# Nanobody mutations against a molybdopterin converting factor

The target is a molybdopterin converting factor from Gammaproteobacteria.

Target sequence: MNDDLANITLEANGALIDHLGETAEIAMGPPYTVERVRGVAAERWPAAVGLISQSACARGDALLADDDEVTDGETIVLVPPVSGG

Starting nanobody, numbered sequentially: QVQLQESGGGLVAAGGSLRLSCAASGNVDNILQVGWYRQAPGKERELVASITSRGNIKYADSVKGRFTISRDNAKNTVYLAMASLKPEDTAVYYCAANVPVGDYLSGYAVKVDKYWGQGTQVTVSS

Predicted structure:
Amino acid sequence: MNDDLANITLEANGALIDHLGETAEIAMGPPYTVERVRGVAAERWPAAVGLISQSACARGDALLADDDEVTDGETIVLVPPVSGG
Amino acid sequence: QVQLQESGGGLVAAGGSLRLSCAASGNVDNILQVGWYRQAPGKERELVASITSRGNIKYADSVKGRFTISRDNAKNTVYLAMASLKPEDTAVYYCAANVPVGDYLSGYAVKVDKYWGQGTQVTVSS
Repeated sequence: MNDDLANITLEANGALIDHLGETAEIAMGPPYTVERVRGVAAERWPAAVGLISQSACARGDALLADDDEVTDGETIVLVPPVSGG
Repeated sequence: QVQLQESGGGLVAAGGSLRLSCAASGNVDNILQVGWYRQAPGKERELVASITSRGNIKYADSVKGRFTISRDNAKNTVYLAMASLKPEDTAVYYCAANVPVGDYLSGYAVKVDKYWGQGTQVTVSS
């Protein structure tokens, strides 16, 4: 079980910082997808589940789709929606 | 439940090298990742390099090509080899271990605790 766990670092932006801090660590088993990262984050921070579900996931400057793969040791950025004008 | 002890810091001239060691003890079998962090006076602590239990490595941009992280599993020790040191590298260096906590039968809601060493000073003179 522990041999299959990936350590992913989440970098929070915007309002997510009040929930996760600027960075937070998660551990997750397969499948190693963005969708699973979002699910683990929502379970870890249930008060932020709505904000997490609406947030984009990024690798550096590149936006990720939910079925994109994540790699053990990687940093994934959570970018919440901005207030609309 | 995990204890970390850093060693290998000191005073070194610019352009020099040091190797830091992070010896882990206690319940070390569940460590997912060891990271080296540094904190210069008046600055926030920043990640320098990390290595996961599977061997995946990450570096801060500021140290790529100069620093190398490695692991000796027999000694439960993670190393940071620092070369081409600059005065800007002056900081207290800390190692930290990420350990999963709790039930992860489904792979959801697995909490990660972070255990820190006490730090070792690196001073790079110009």

All structures and outcomes here are computed predictions, and real binding may differ.

## Candidate 1

Problem: Binder N56 hydrogen-bonds to target D72, Y104 rests against M1, N2 and L5, S106 grazes R36, and Y108 meets V40. How does N56G+Y104R+S106N+Y108H affect affinity?

Solution: Predicted affinity decreases, so the starting sequence remains the working design. No reliable pose emerges to show which mutation matters.

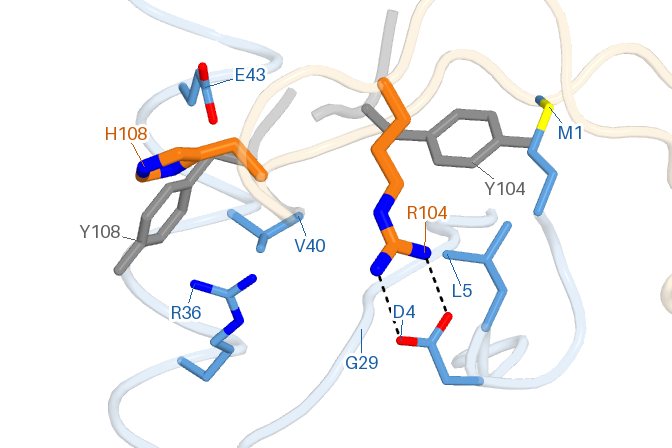
Y108H and Y104R near target L5 and V40, with old side chains gray, new ones orange and target residues blue. These views use one predicted model apiece and draw its polar contacts as dashes; some don't hold up in repeat predictions, and the text doesn't count them.

## Candidate 2

Problem: P100 touches target L5, and G107 skims G29, R36 and V40. Would P100Y+Y104K+G107L+Y108K, which also replaces both tyrosines, outcompete the working design?

Solution: Plausibly not; they are predicted to be evenly matched, and the working design stays. K104 loses contact, but Y100 covers target N2 and L5, perhaps compensating. K108 shifts to target E43.

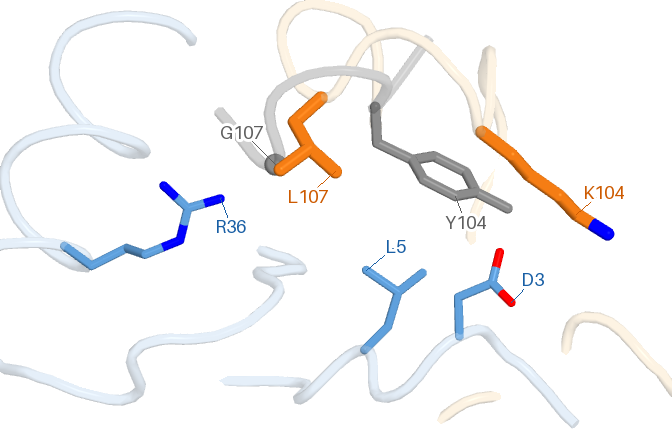
Y104K and G107L with target D3, L5 and R36.

## Candidate 3

Problem: Q33 touches target N7, R54 hydrogen-bonds to Y32 and the D3–L5 backbone, N56 holds D72, and L105 lacks a steady partner. After Q33I+R54Y+N56Y+L105G, does binding go down?

Solution: Yes, predicted binding falls sharply, and the candidate is dropped. Its pose is uncertain, but two tyrosines may crowd the patch around target D72.

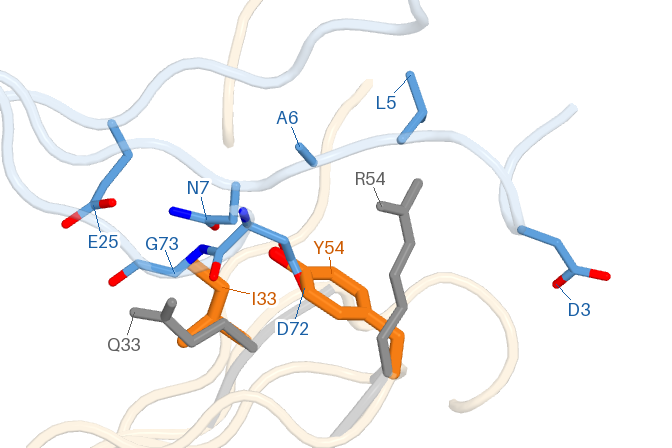
R54Y and Q33I on the earlier pose, near target D3, N7 and D72.

## Candidate 4

Problem: L105 has no regular contact, while Y108 leans on target V40. Would switching to L105I+Y108N improve our hit?

Solution: No, it is a predicted setback and is discarded. No dependable pose forms; small, polar asparagine may cover target V40 poorly.

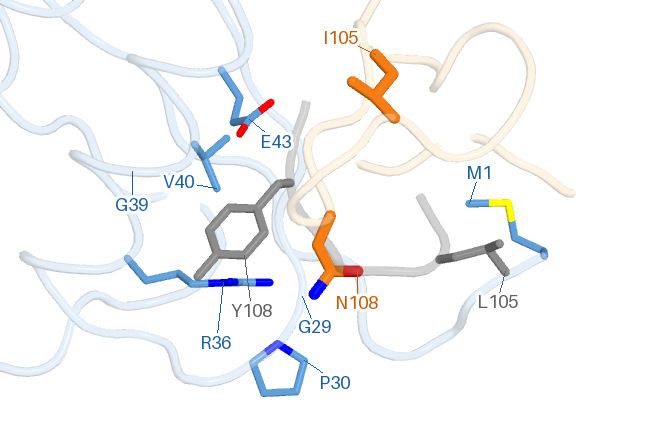
Y108N and L105I near target R36, V40 and E43.

## Candidate 5

Problem: In CDR3, P100 sits against target L5, and G107 brushes G29 and the R36–V40 helix. Evaluate P100R+G107D.

Solution: Predicted affinity increases greatly, making this the working design. R100 hydrogen-bonds to target N2, and D107 makes a backbone hydrogen bond to R36 despite lying near acidic E43. Anchoring the loop at both places may explain the gain.

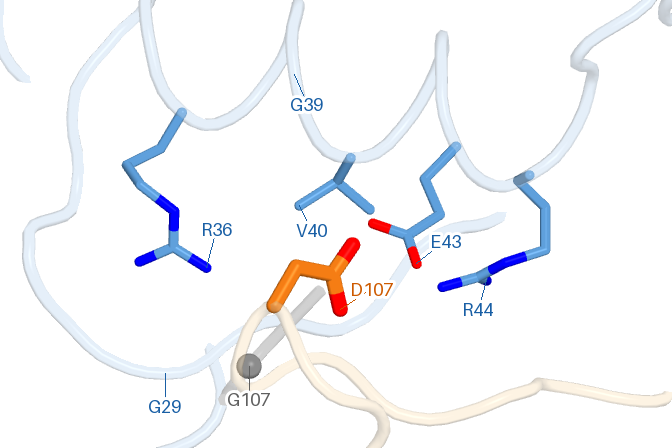
G107D beside target R36, E43 and R44.

## Candidate 6

Problem: S53 in CDR2 just reaches target N2, and V112 in CDR3 touches E25. Would S53R+V112I outcompete the working design?

Solution: Yes, it is predicted to win, and it takes over. R53 lies against target N2 and forms a salt bridge with D3, while I112 settles on I26 and A27. Charge pairing and nonpolar packing could both help.

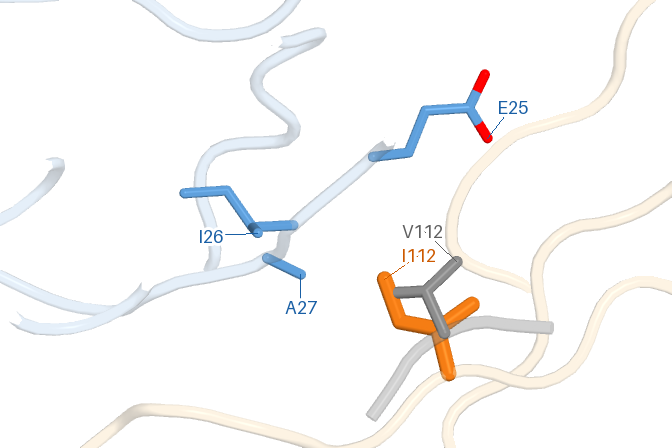
V112I beside target E25, I26 and A27.

## Candidate 7

Problem: R54 bonds to the target's D3–L5 backbone, K58 to T9 and T75, and L105's backbone to E43; A109 touches V40. Does R54Y+K58Q+L105K+A109V lower binding?

Solution: Yes, predicted binding drops steeply, and the working design stands. No trustworthy pose appears. R54Y again accompanies a large loss, though never alone.

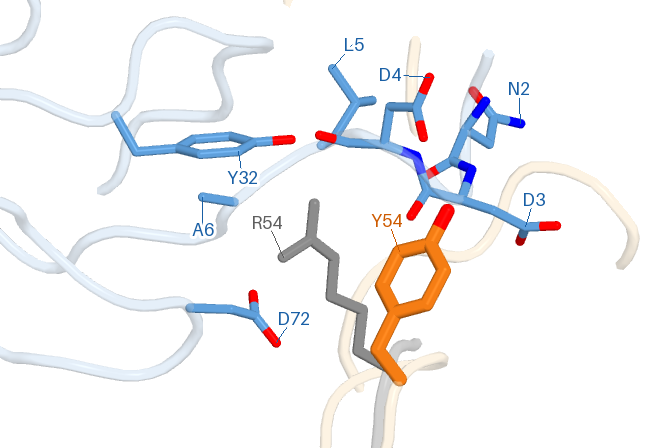
R54Y on the earlier pose, near target D3, D4 and D72.

## Candidate 8

Problem: Q33 touches target N7, and Y108 now rests on G29, pairing backbones with it. Would adopting Q33N+Y108F improve our hit?

Solution: No, the prediction is a setback, so neither is kept. N33 hydrogen-bonds to target N7, and F108 keeps the backbone bond while moving against R36 and V40. Binder N98 loses its hydrogen bond to target E25, and Y104 leaves E43 and R44, possibly outweighing those gains.

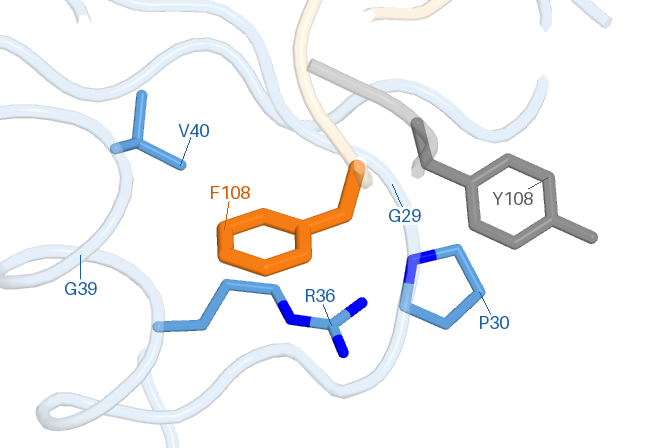
Y108F near target G29, R36 and V40.

## Candidate 9

Problem: Q33 meets target N7, R54 bonds to the D3–L5 backbone, K58 to T9 and T75, and Y108 to G29. Evaluate Q33K+R54L+K58N+Y108M.

Solution: Predicted affinity increases, and all four enter the working design. K33 gains a hydrogen bond to target T9 and a salt bridge with E25. L54 fits against D3 and D72, N58 bonds to the G73 backbone, and M108 retains the G29 backbone bond. The new charge pair may help offset R54's lost hydrogen bonds.

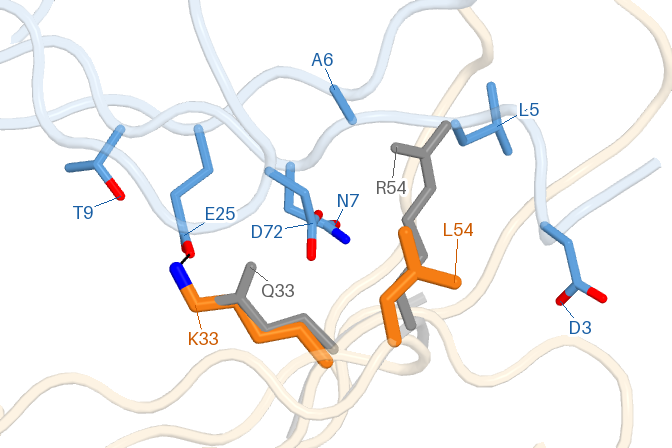
R54L and Q33K with target D3, T9, E25 and D72.

## Candidate 10

Problem: R100 hydrogen-bonds to target N2, and L105 grazes R44. Would R100I+L105A outcompete the working design?

Solution: No, it is predicted to lose badly and is set aside. A105 has no partner, and I100 touches target L5 instead of N2. Binder D29, N30 and L32 also release N2, suggesting that arginine helps organize this region.

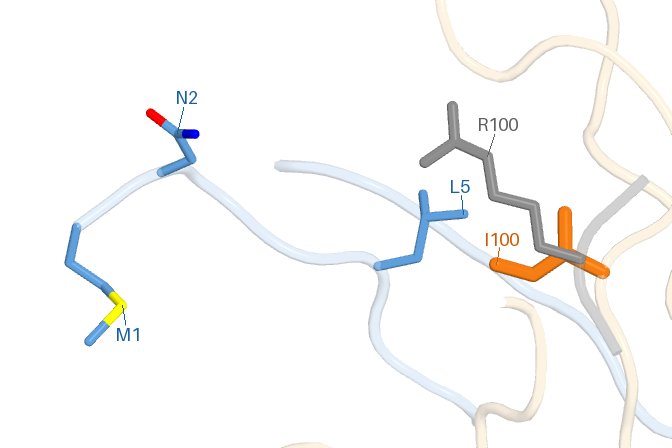
R100I near target M1, N2 and L5.

## Candidate 11

Problem: L32 contacts target N2, L5 and N7, and N98 bonds to E25. M108 and V110 pair backbones with G29 and A27. Does binding fall after L32V+N98R+M108Y+V110Y?

Solution: Yes, predicted binding falls heavily, so none is retained. The pose is unresolved, though tyrosine at 110 might obstruct close backbone pairing.

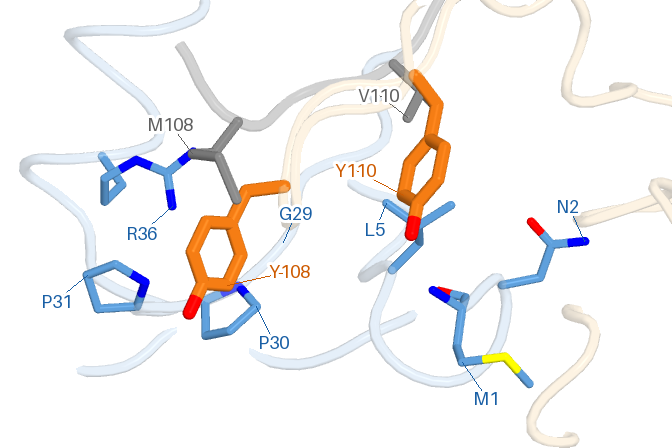
M108Y and V110Y on the earlier pose, near target L5 and G29.

## Candidate 12

Problem: L32 nestles against target N2 and L5, while T52 touches N7 and hydrogen-bonds to D72. Would moving to L32I+T52D improve our hit?

Solution: No, a major setback is predicted, and the working design holds. No convincing pose results. Aspartate could repel target D72, and isoleucine's branching may fit poorly.

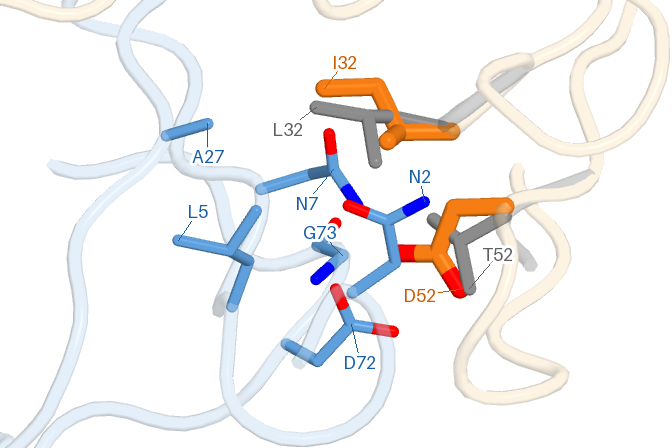
L32I and T52D on the earlier pose, near target L5, N7 and D72.

## Candidate 13

Problem: N58 bonds to the target's G73 backbone, and Y104 covers L5 and G29. What does N58E+Y104E do to affinity?

Solution: Predicted affinity decreases, and the pair is rejected. E58 bonds to target T75 instead, while E104 loses contact. Lost packing and extra negative charge facing an acidic target may both cost.

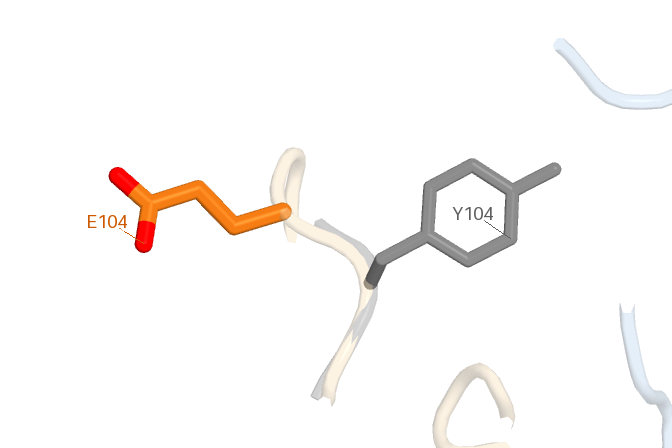
Y104E, with no target residue close enough to draw.

## Candidate 14

Problem: Neither D103 nor K111 steadily contacts the target. Would D103P+K111D outcompete the working design?

Solution: Plausibly not; the prediction is a tie, so nothing changes. P103 stays clear and D111 only brushes target R44, suggesting both positions are peripheral.

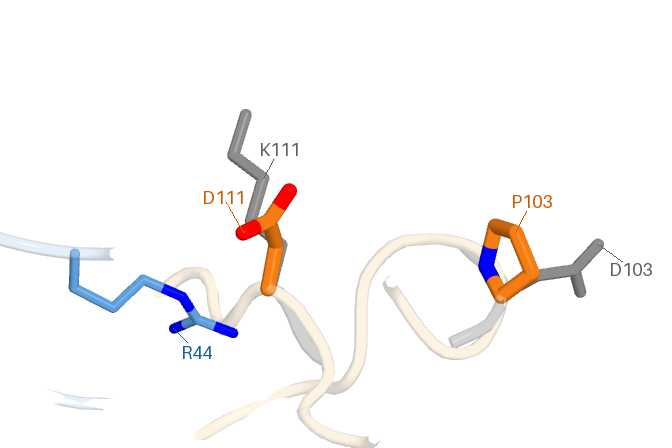
K111D and D103P with target R44.

## Candidate 15

Problem: T52 and L54 touch target D72, D107 now forms a salt bridge with R44, and V110 meets L5 and A27. Does T52R+L54H+D107Y+V110W reduce binding?

Solution: Yes, predicted binding plunges, and the candidate is abandoned. No credible pose remains. Added bulk and removal of D107's charge are possible causes.

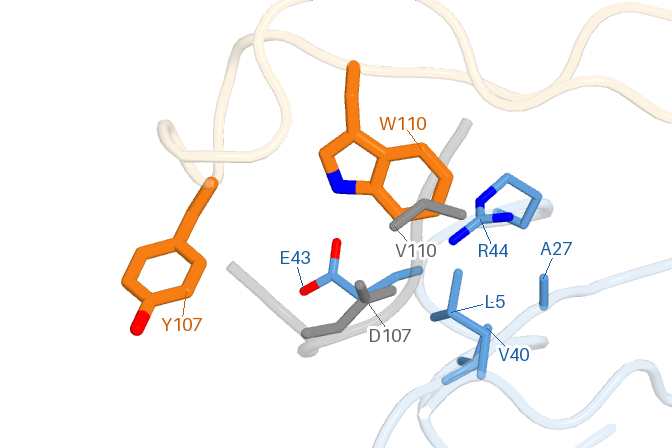
D107Y and V110W on the earlier pose, near target L5, A27 and R44.

## Candidate 16

Problem: Binder D29, L32 and R100 all engage target N2, while L54 touches D3 and D72. Would D29K+L32F+L54P+R100I make a better hit?

Solution: No, it is a severe predicted setback and goes no further. The pose is undetermined, but disturbing several partners of target N2 together could be costly.

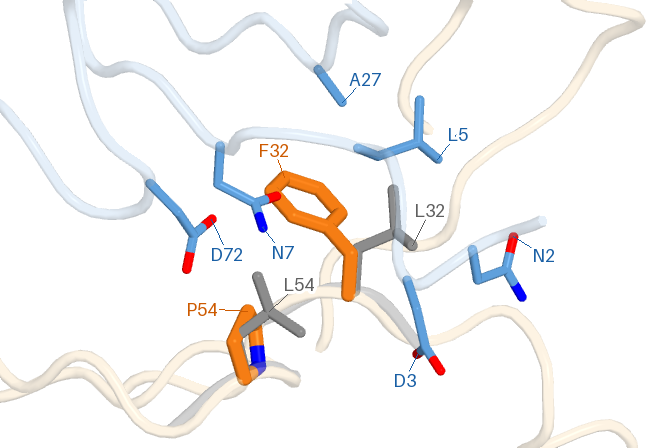
L32F and L54P on the earlier pose, near target N2, L5 and D72.

## Candidate 17

Problem: V101 and K111 lack lasting target contacts. Evaluate V101S+K111D.

Solution: There is no discernible effect on predicted affinity, and the working design is kept. S101 remains free and D111 again skims target R44. Binder Y104 gains a hydrogen bond to target D4 without evident benefit.

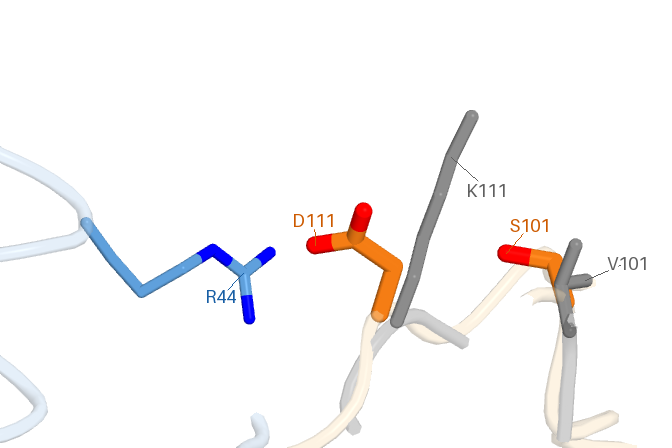
K111D and V101S with target R44.

## Candidate 18

Problem: L54 lies against target D3 and D72, and Y104 against L5 and G29. Would L54F+Y104H outcompete the working design?

Solution: No, it is predicted to lose by a wide margin and is not adopted. H104 loses contact, while F54 keeps leucine's partners. Y104E accompanied a smaller drop, so the ring at 54 may add a penalty that the contacts do not explain.

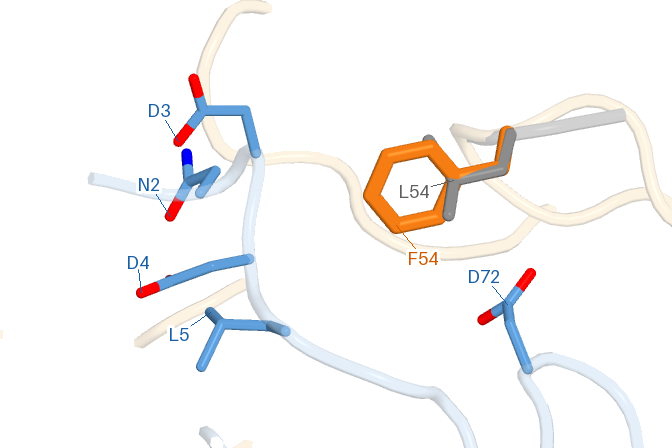
L54F near target D3 and D72.

## Candidate 19

Problem: Binder D29 bonds through its backbone to target N2, while R53 touches N2 and pairs with D3. After D29G+R53G, does binding go down?

Solution: Yes, predicted binding declines, and the working design remains. Glycine at 29 preserves the backbone bond, but G53 touches nothing steadily, so losing arginine's packing and salt bridge is the likelier cause.

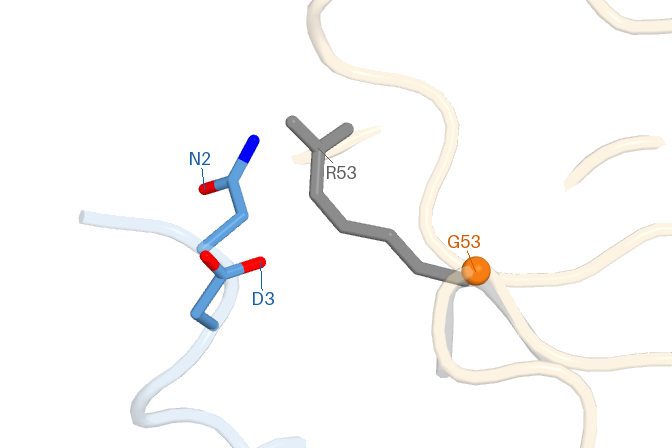
R53G near target N2 and D3.

## What the predictions favor

Candidate 9 is the best overall, with far stronger predicted binding than the start. It carries Q33K+S53R+R54L+K58N+P100R+G107D+Y108M+V112I.

Final sequence: QVQLQESGGGLVAAGGSLRLSCAASGNVDNILKVGWYRQAPGKERELVASITRLGNINYADSVKGRFTISRDNAKNTVYLAMASLKPEDTAVYYCAANVRVGDYLSDMAVKIDKYWGQGTQVTVSS

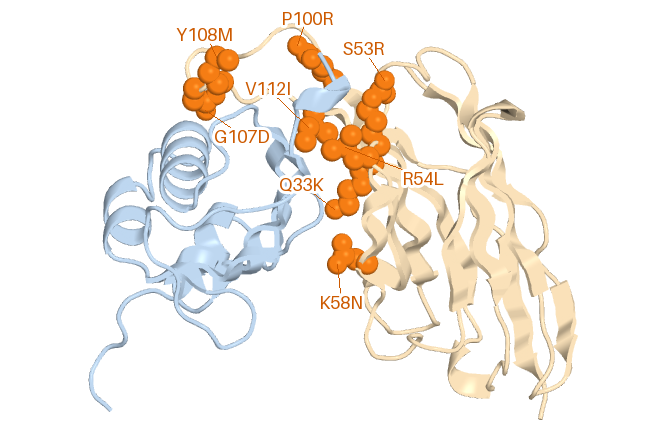
The final complex, with the target pale blue, the binder pale orange and mutated side chains as orange spheres.

Because mutations came in groups, individual preferences are inferences. The predictions favor charges placed against specific partners: binder R53 at target D3, K33 and K114 at E25, and D107 at R44. They also favor polar side chains for hydrogen bonds, with N30 and R100 at target N2, T52 and N56 at D72, N58 at G73, and N98 at E25.

Packing comes from binder L32, Y104 and V110 around target L5, L54 against D3 and D72, and I112 on I26 and A27. Binder M108 and V110 also pair backbones with target G29 and A27.

Positions 101, 103 and 111 appear tolerant. The predictions argue against rings at 54, extra bulk at 110, an acid at 52, replacing L32 or Y104 in the final design, and giving up the arginines at 53 and 100.